Designing a nanobody against a nitrite reductase small subunit

One valine in a target loop meets two binder loops at once, hydrogen bonding through its backbone to one while packing against the other. It belongs to the nitrite reductase (NADH) small subunit from Actinomycetota, and the binder is a nanobody (VHH). All structures and binding outcomes described here are computed, and none comes from an experiment.

Target sequence: MTLLNDIQVWTTACAYDHLIPGRGVGVLLDDGSQVALFRLDDGSVHAVGNVDPFSGAAVMSRGIVGDRGGRAMVQSPILKQAFALDDGSCLDDPRVSVPVYPARVTPEGRIQVARVAV

Starting nanobody: QVQLQESGGGLVQPGGSLRLSCAASGFAFRYYPMNWVRQAPEKGLEWVSAIGAGSGRTYYKDSVKGRFTVSRDNAKNTLYLQMNSLKPEDAAQYYCAKGGYGGGLKFEYRGQGTQVTVSS

Structure prediction before any mutation:
Amino acid sequence: MTLLNDIQVWTTACAYDHLIPGRGVGVLLDDGSQVALFRLDDGSVHAVGNVDPFSGAAVMSRGIVGDRGGRAMVQSPILKQAFALDDGSCLDDPRVSVPVYPARVTPEGRIQVARVAV
Amino acid sequence: QVQLQESGGGLVQPGGSLRLSCAASGFAFRYYPMNWVRQAPEKGLEWVSAIGAGSGRTYYKDSVKGRFTVSRDNAKNTLYLQMNSLKPEDAAQYYCAKGGYGGGLKFEYRGQGTQVTVSS
């Protein structure tokens, strides 16, 4: 039942080789959501909301990717708060968070980001 | 449109337990961190607990750590708060909240709440 209500809508963002490890790119989804997409050194891709909740600016794609305590994170370019890429939580203040979106690499070497159709 | 509906509140004795539920619709629940917040008459809105997106980690205000457990069922779009060892200071209107856009810590998307009363 619930799997039928969980239809993902995929947007092709870019070629995998176009996104340099440690770098982010902004992705606009078909519902207007802005997403920050990152590639890590281990080859994995991650997507989080692009709006920095502390400043209100859509800048997370320009953040600094790093690791804190074994968790991959992105640090906002404005106020330097770090957000875990695995669950969206702010590592500096657990009351604050960003949404996390599915990201995948297709067999053709394209990165795609999804939202759930509702 | 975002809809959140809390339930499961009630009257309990000190030391008792309640399990709160929050039914979510109108957004892709599993991709959002979710929060429990509460409001007592004197204190304004107080953050209680958060759970990260997906099968994310759980986070707690110090005063509830060890007594409260937040969880989520992404297949059912439902957030839960298991509250054990309840104290009079836990009495409040409890809300689930979608964190999100905007500056600051507003918790702007929340439901109507469910009342927890702890009788002495």

Numbering runs sequentially along each chain, with no antibody scheme applied. The valine is target V100, which pairs its backbone with binder Y31 in CDR1, the first binding loop, and packs against binder A53 in CDR2. Binder Y59, also in CDR2, hydrogen bonds to target R71, D87 and S89, while framework W47 and CDR3 residue L105 lie against target R95. Each round mutates the baseline, meaning the best design so far.

Round 1. With G54R and S55T in CDR2, the nanobody is predicted to bind more weakly. Neither original residue has a lasting target contact. The new R54 rests against target V100 and hydrogen bonds to the backbone of target Y101, while T55 finds no steady partner. These added contacts do not explain the decline, and neither mutation can be blamed alone. The starting design remains the baseline.

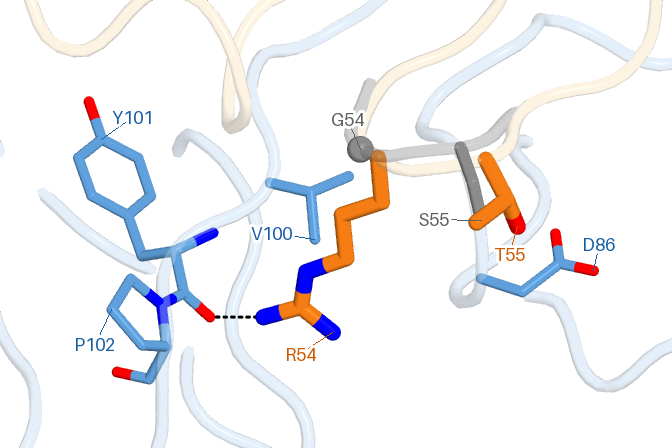
G54R and S55T near target D86, V100, Y101 and P102, with old side chains in gray, new ones in orange and target residues in blue. Each close-up shows one of several predicted models, with close polar atoms joined by dashes; the description keeps to bonds found in a majority of the models.

Round 2. Y31F in CDR1 and G104Y in CDR3 rank far worse and are dropped. Besides its backbone pairing, binder Y31 hydrogen bonds to target Q8 and packs against P102 and V116; binder G104 only grazes target P53. The variant cannot be placed reliably, so its contacts are unknown. Losing the tyrosine hydroxyl could matter, as could putting a large ring where glycine sits.

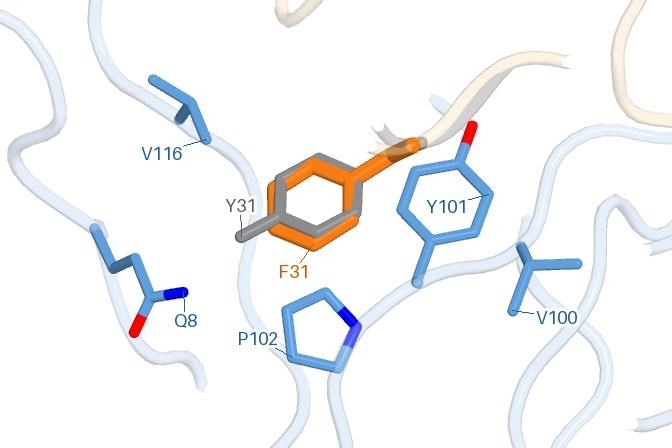
Y31F, overlaid on the baseline pose, with target Q8, V100, P102 and V116.

Round 3. Pairing A28I with Y31F, both in CDR1, gives much lower predicted affinity, and the baseline stands. Binder A28 lies against target V116, which might seem a natural partner for isoleucine, but no dependable complex emerges. Sharing Y31F with the previous round casts suspicion on that mutation, although neither round tests it alone.

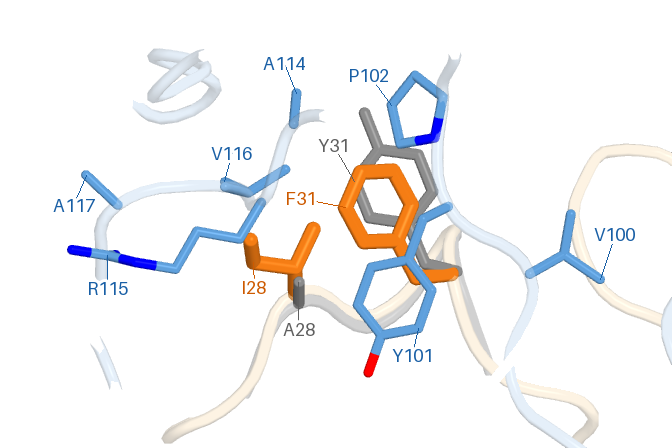
A28I and Y31F, overlaid on the baseline pose, with target V100, P102, R115 and V116.

Round 4. Y31I in CDR1 with G56H in CDR2 is computed to be strongly unfavorable and is discarded. Isoleucine replaces the flat ring beside target P102 with a branched side chain that cannot hydrogen bond, and histidine adds bulk where glycine just brushes target D87. Either could spoil the fit, but the variant's placement is too uncertain to tell.

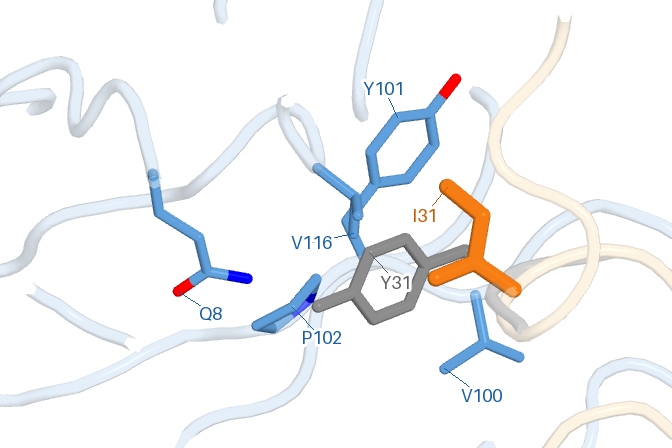
Y31I beside target Q8, V100, P102 and V116.

Round 5. With A28T in CDR1 and F107Y in CDR3, the nanobody is predicted to bind much more tightly, and both mutations enter the baseline. T28 packs against target V116, as alanine does. F107 has only a glancing contact with target R95, and Y107 has no persistent contact at all. Meanwhile, binder Y31 gains packing against target Y101 and loses its hydrogen bond to Q8, which suggests that this bond is dispensable. Each mutation adds a hydroxyl and might alter how the loops settle, but the contacts do not account for so large a gain or show which mutation supplies it.

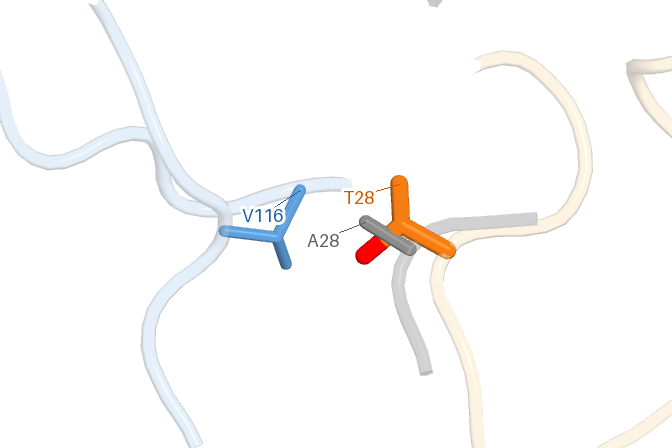
A28T beside target V116.

Round 6. The CDR1 mutations R30Y and Y32I rank far worse than the new baseline and are not kept. Binder R30 forms a salt bridge with target D6, and binder Y32 lies against target P99. The variant yields no trustworthy pose. Tyrosine cannot replace arginine's positive charge, and isoleucine lacks the aromatic face that often suits a proline ring, so both losses are plausible causes.

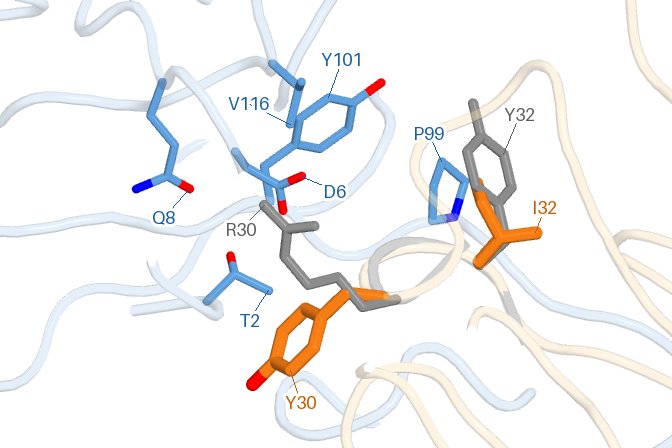
R30Y and Y32I, overlaid on the baseline pose, with target D6, Q8 and P99.

Round 7. For R57L in CDR2 with G100S in CDR3, predicted affinity is much lower, leaving the baseline unchanged. Binder R57 packs against target R71 despite their like charges and makes a backbone hydrogen bond to target D87. Binder G100 skims target P53, V96 and S97. Removing a repulsion looks attractive on paper, yet the variant cannot be positioned with confidence. Arginine's packing may be worth its cost, or CDR3 may need glycine's flexibility.

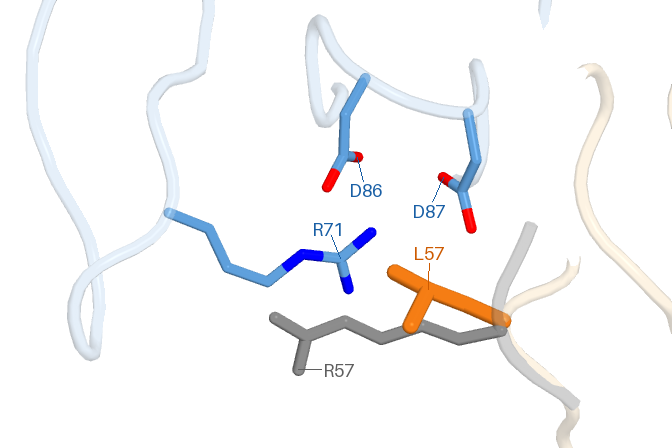
R57L, overlaid on the baseline pose, with target R71, D86 and D87.

Round 8. G56R in CDR2 and Y101F in CDR3 are computed to be highly unfavorable together and are set aside. The binder's own Y101 packs against target P53; phenylalanine keeps its ring but removes the hydroxyl. At binder position 56, a long charged side chain replaces glycine and could disturb the loop. Without a reliable model of the complex, the cause stays open.

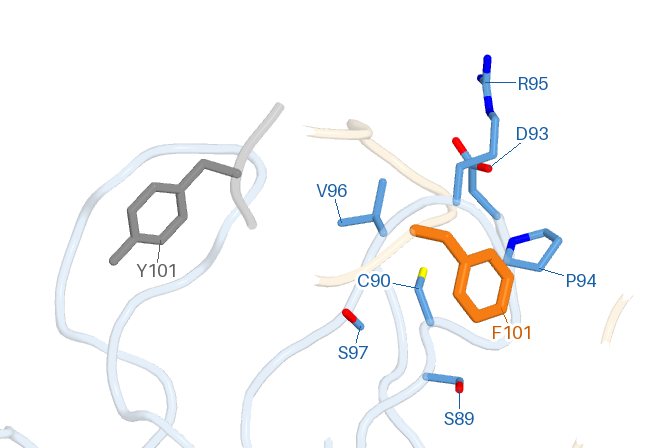
Binder Y101F, overlaid on the baseline pose, with target D93, P94, R95, V96 and S97.

Round 9. A nanobody carrying P33F in CDR1 and S55T in CDR2 is predicted to bind far more weakly, so the baseline holds. Binder P33 nestles against target G88, S97 and V98, whereas binder S55 has no stable partner. The new contacts cannot be established. Phenylalanine may be too large for proline's place, though S55T could also contribute.

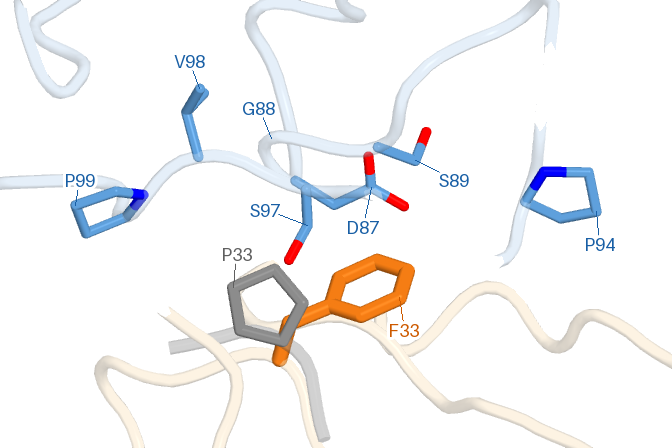
P33F beside target D87, G88, S97 and V98.

Round 10. Combining P33F in CDR1 with G100R in CDR3 ranks far worse, and neither is retained. F33 packs against target D87 in place of proline's partners. Where glycine makes only light contact, R100 hydrogen bonds to target S97 and the backbones of D87, V98 and V118, and packs along S97 to P99. The whole binder shifts, however. Binder T28 trades its packing on target V116 for a hydrogen bond to D6, and binder Y31 and Y32 reach target V118. Binder R30 loses its salt bridge to target D6, and Y31 its backbone bond to target V100. The likely lesson is that plentiful new contacts need not repay the loss of the original CDR1 arrangement.

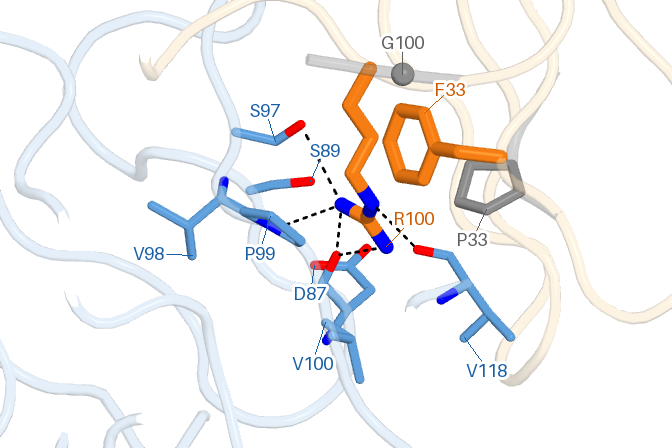
P33F and G100R, with the old binder overlaid on the new pose, near target D87, S97, V98, P99 and V118.

Round 11. Y31S in CDR1 and A50Y in CDR2 lower predicted affinity sharply and are dropped. In this baseline, binder Y31 packs against target V100, Y101, P102 and R115, a surface that serine is probably too small to cover. Binder A50 only just reaches target P94, and tyrosine might crowd that spot. Both readings are inferences, since the variant has no well-defined pose.

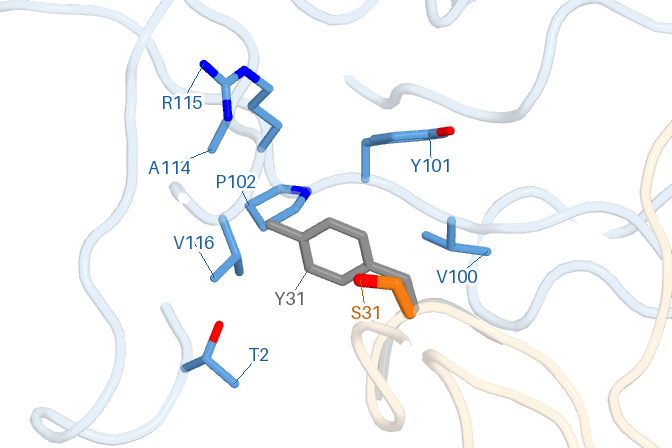
Y31S, overlaid on the baseline pose, with target V100, Y101, P102 and R115.

Round 12. R30W in CDR1 plus G100A in CDR3 is computed to be very unfavorable, and the baseline stays. Tryptophan cannot form arginine's salt bridge with target D6, while alanine restricts the backbone where glycine lightly meets target P53, V96 and S97. No convincing placement is available to separate these possible costs.

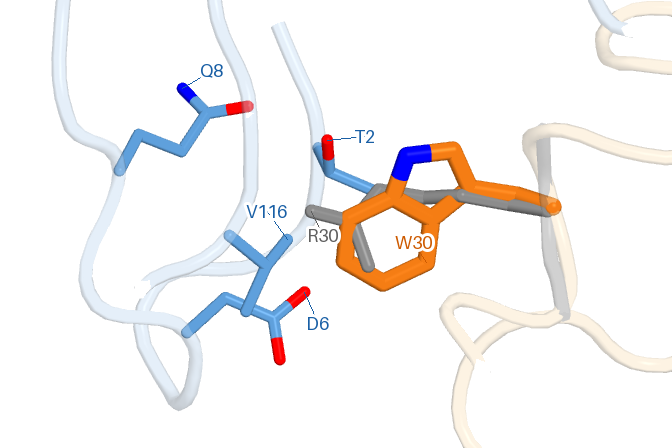
R30W, overlaid on the baseline pose, with target T2, D6, Q8 and V116.

Round 13. With R30S in CDR1 and A53G in CDR2, the design is predicted to bind much more weakly and is discarded. S30 loses the salt bridge to target D6 and gains no steady contact in return. G53 keeps the backbone hydrogen bond with target D87 but gives up alanine's packing against D87 and V100. Binder P33 also loses contact with target G88. Both shortened side chains shed interactions, so either or both may explain the result.

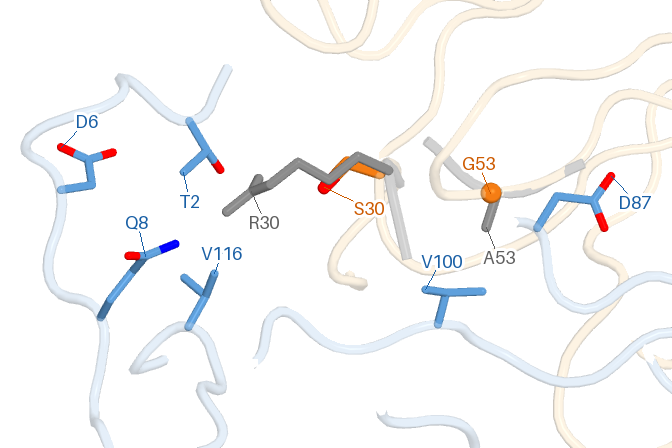
R30S and A53G with target D6, Q8, D87 and V100.

Round 14. The CDR1 pair T28Y and Y31E ranks far worse and is not carried forward. Tyrosine is much bulkier than the threonine lying against target V116. Glutamate puts a negative charge where an aromatic ring covers the largely nonpolar target stretch from V100 to P102. Burying that charge could be costly even with target R115 nearby, though the variant's binding geometry is unresolved.

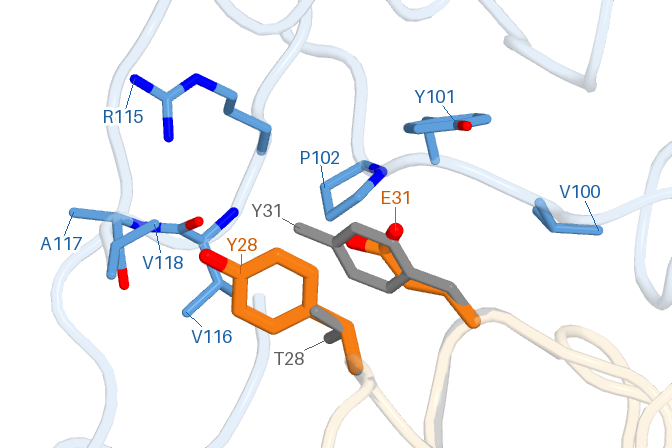
T28Y and Y31E, overlaid on the baseline pose, with target V100, P102, R115 and V116.

Round 15. P33G in CDR1 and G54R in CDR2 give much higher predicted affinity, and both join the baseline. G33 surrenders proline's packing and only brushes target S97, while R54 packs against target V100 from a previously unengaged position. Elsewhere, binder R30 gains a hydrogen bond to target Q8, and binder N35 now packs against target R95 and hydrogen bonds to its backbone. Glycine's small size and flexibility may let its neighbors settle closer. G54R also appears in the weaker design of round 1, so its value may depend on the surrounding sequence, and neither mutation earns sole credit.

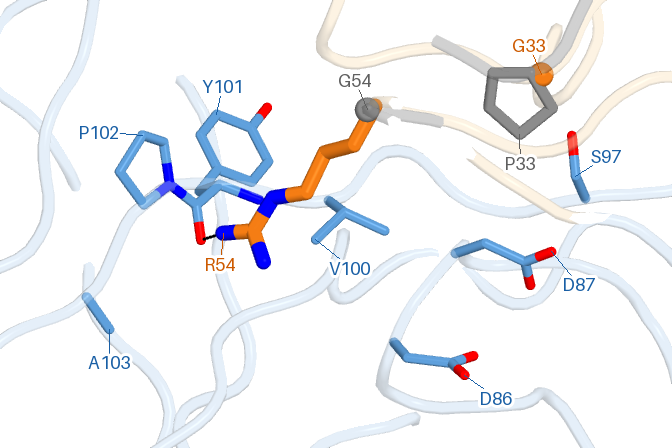
P33G and G54R with target D86, D87, S97, V100 and Y101.

Round 16. Y31G in CDR1 with A50I in CDR2 is computed to be strongly unfavorable, and the baseline is kept. Glycine could in principle preserve the backbone bond to target V100, but it removes the ring that packs against target V100, Y101, P102 and R115. Isoleucine adds bulk near target P94. The complex cannot be modelled confidently, so lost packing and crowding both remain possible.

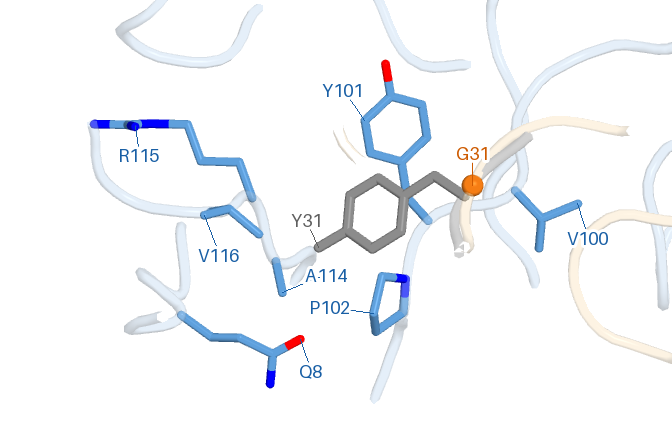
Y31G, overlaid on the baseline pose, with target V100, Y101, P102 and R115.

The best design overall comes from round 15 and carries A28T, P33G, G54R and F107Y. It ranks far better than the starting nanobody, and its interface is predicted with confidence.

Final nanobody: QVQLQESGGGLVQPGGSLRLSCAASGFTFRYYGMNWVRQAPEKGLEWVSAIGARSGRTYYKDSVKGRFTVSRDNAKNTLYLQMNSLKPEDAAQYYCAKGGYGGGLKYEYRGQGTQVTVSS

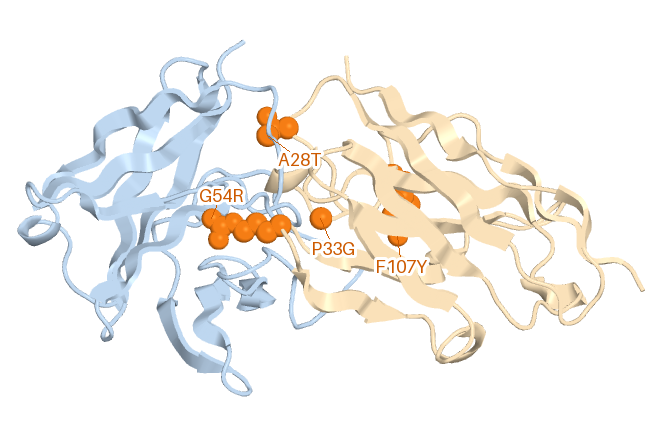
The whole final complex, with the target in pale blue, the binder in pale orange and side chains that differ from the start as orange spheres.

Against this target, the predictions favor a binder anchored through CDR1. That means tyrosine at binder position 31, pairing with the backbone of target V100 and covering Y101, P102 and R115; a positively charged arginine at 30 for target D6 and Q8; and an aromatic ring at 32 against target P99. In CDR2, the small A53 fits against target D87 and V100, R54 adds packing on V100, and R57 and Y59 engage target R71. Binder N35, W47 and L105 gather around target R95, and binder G100 pairs its backbone with target S97. The favored combinations also include threonine at binder position 28 with tyrosine at 107, and glycine at 33 with the arginine at 54.

The predictions disfavor designs that replace binder Y31, remove the charge at 30, put a large ring at 33, or enlarge A50, G56 or G100. Because every round changes two residues, these preferences are inferred from pairs, and they are best supported where the same position fares alike with different partners.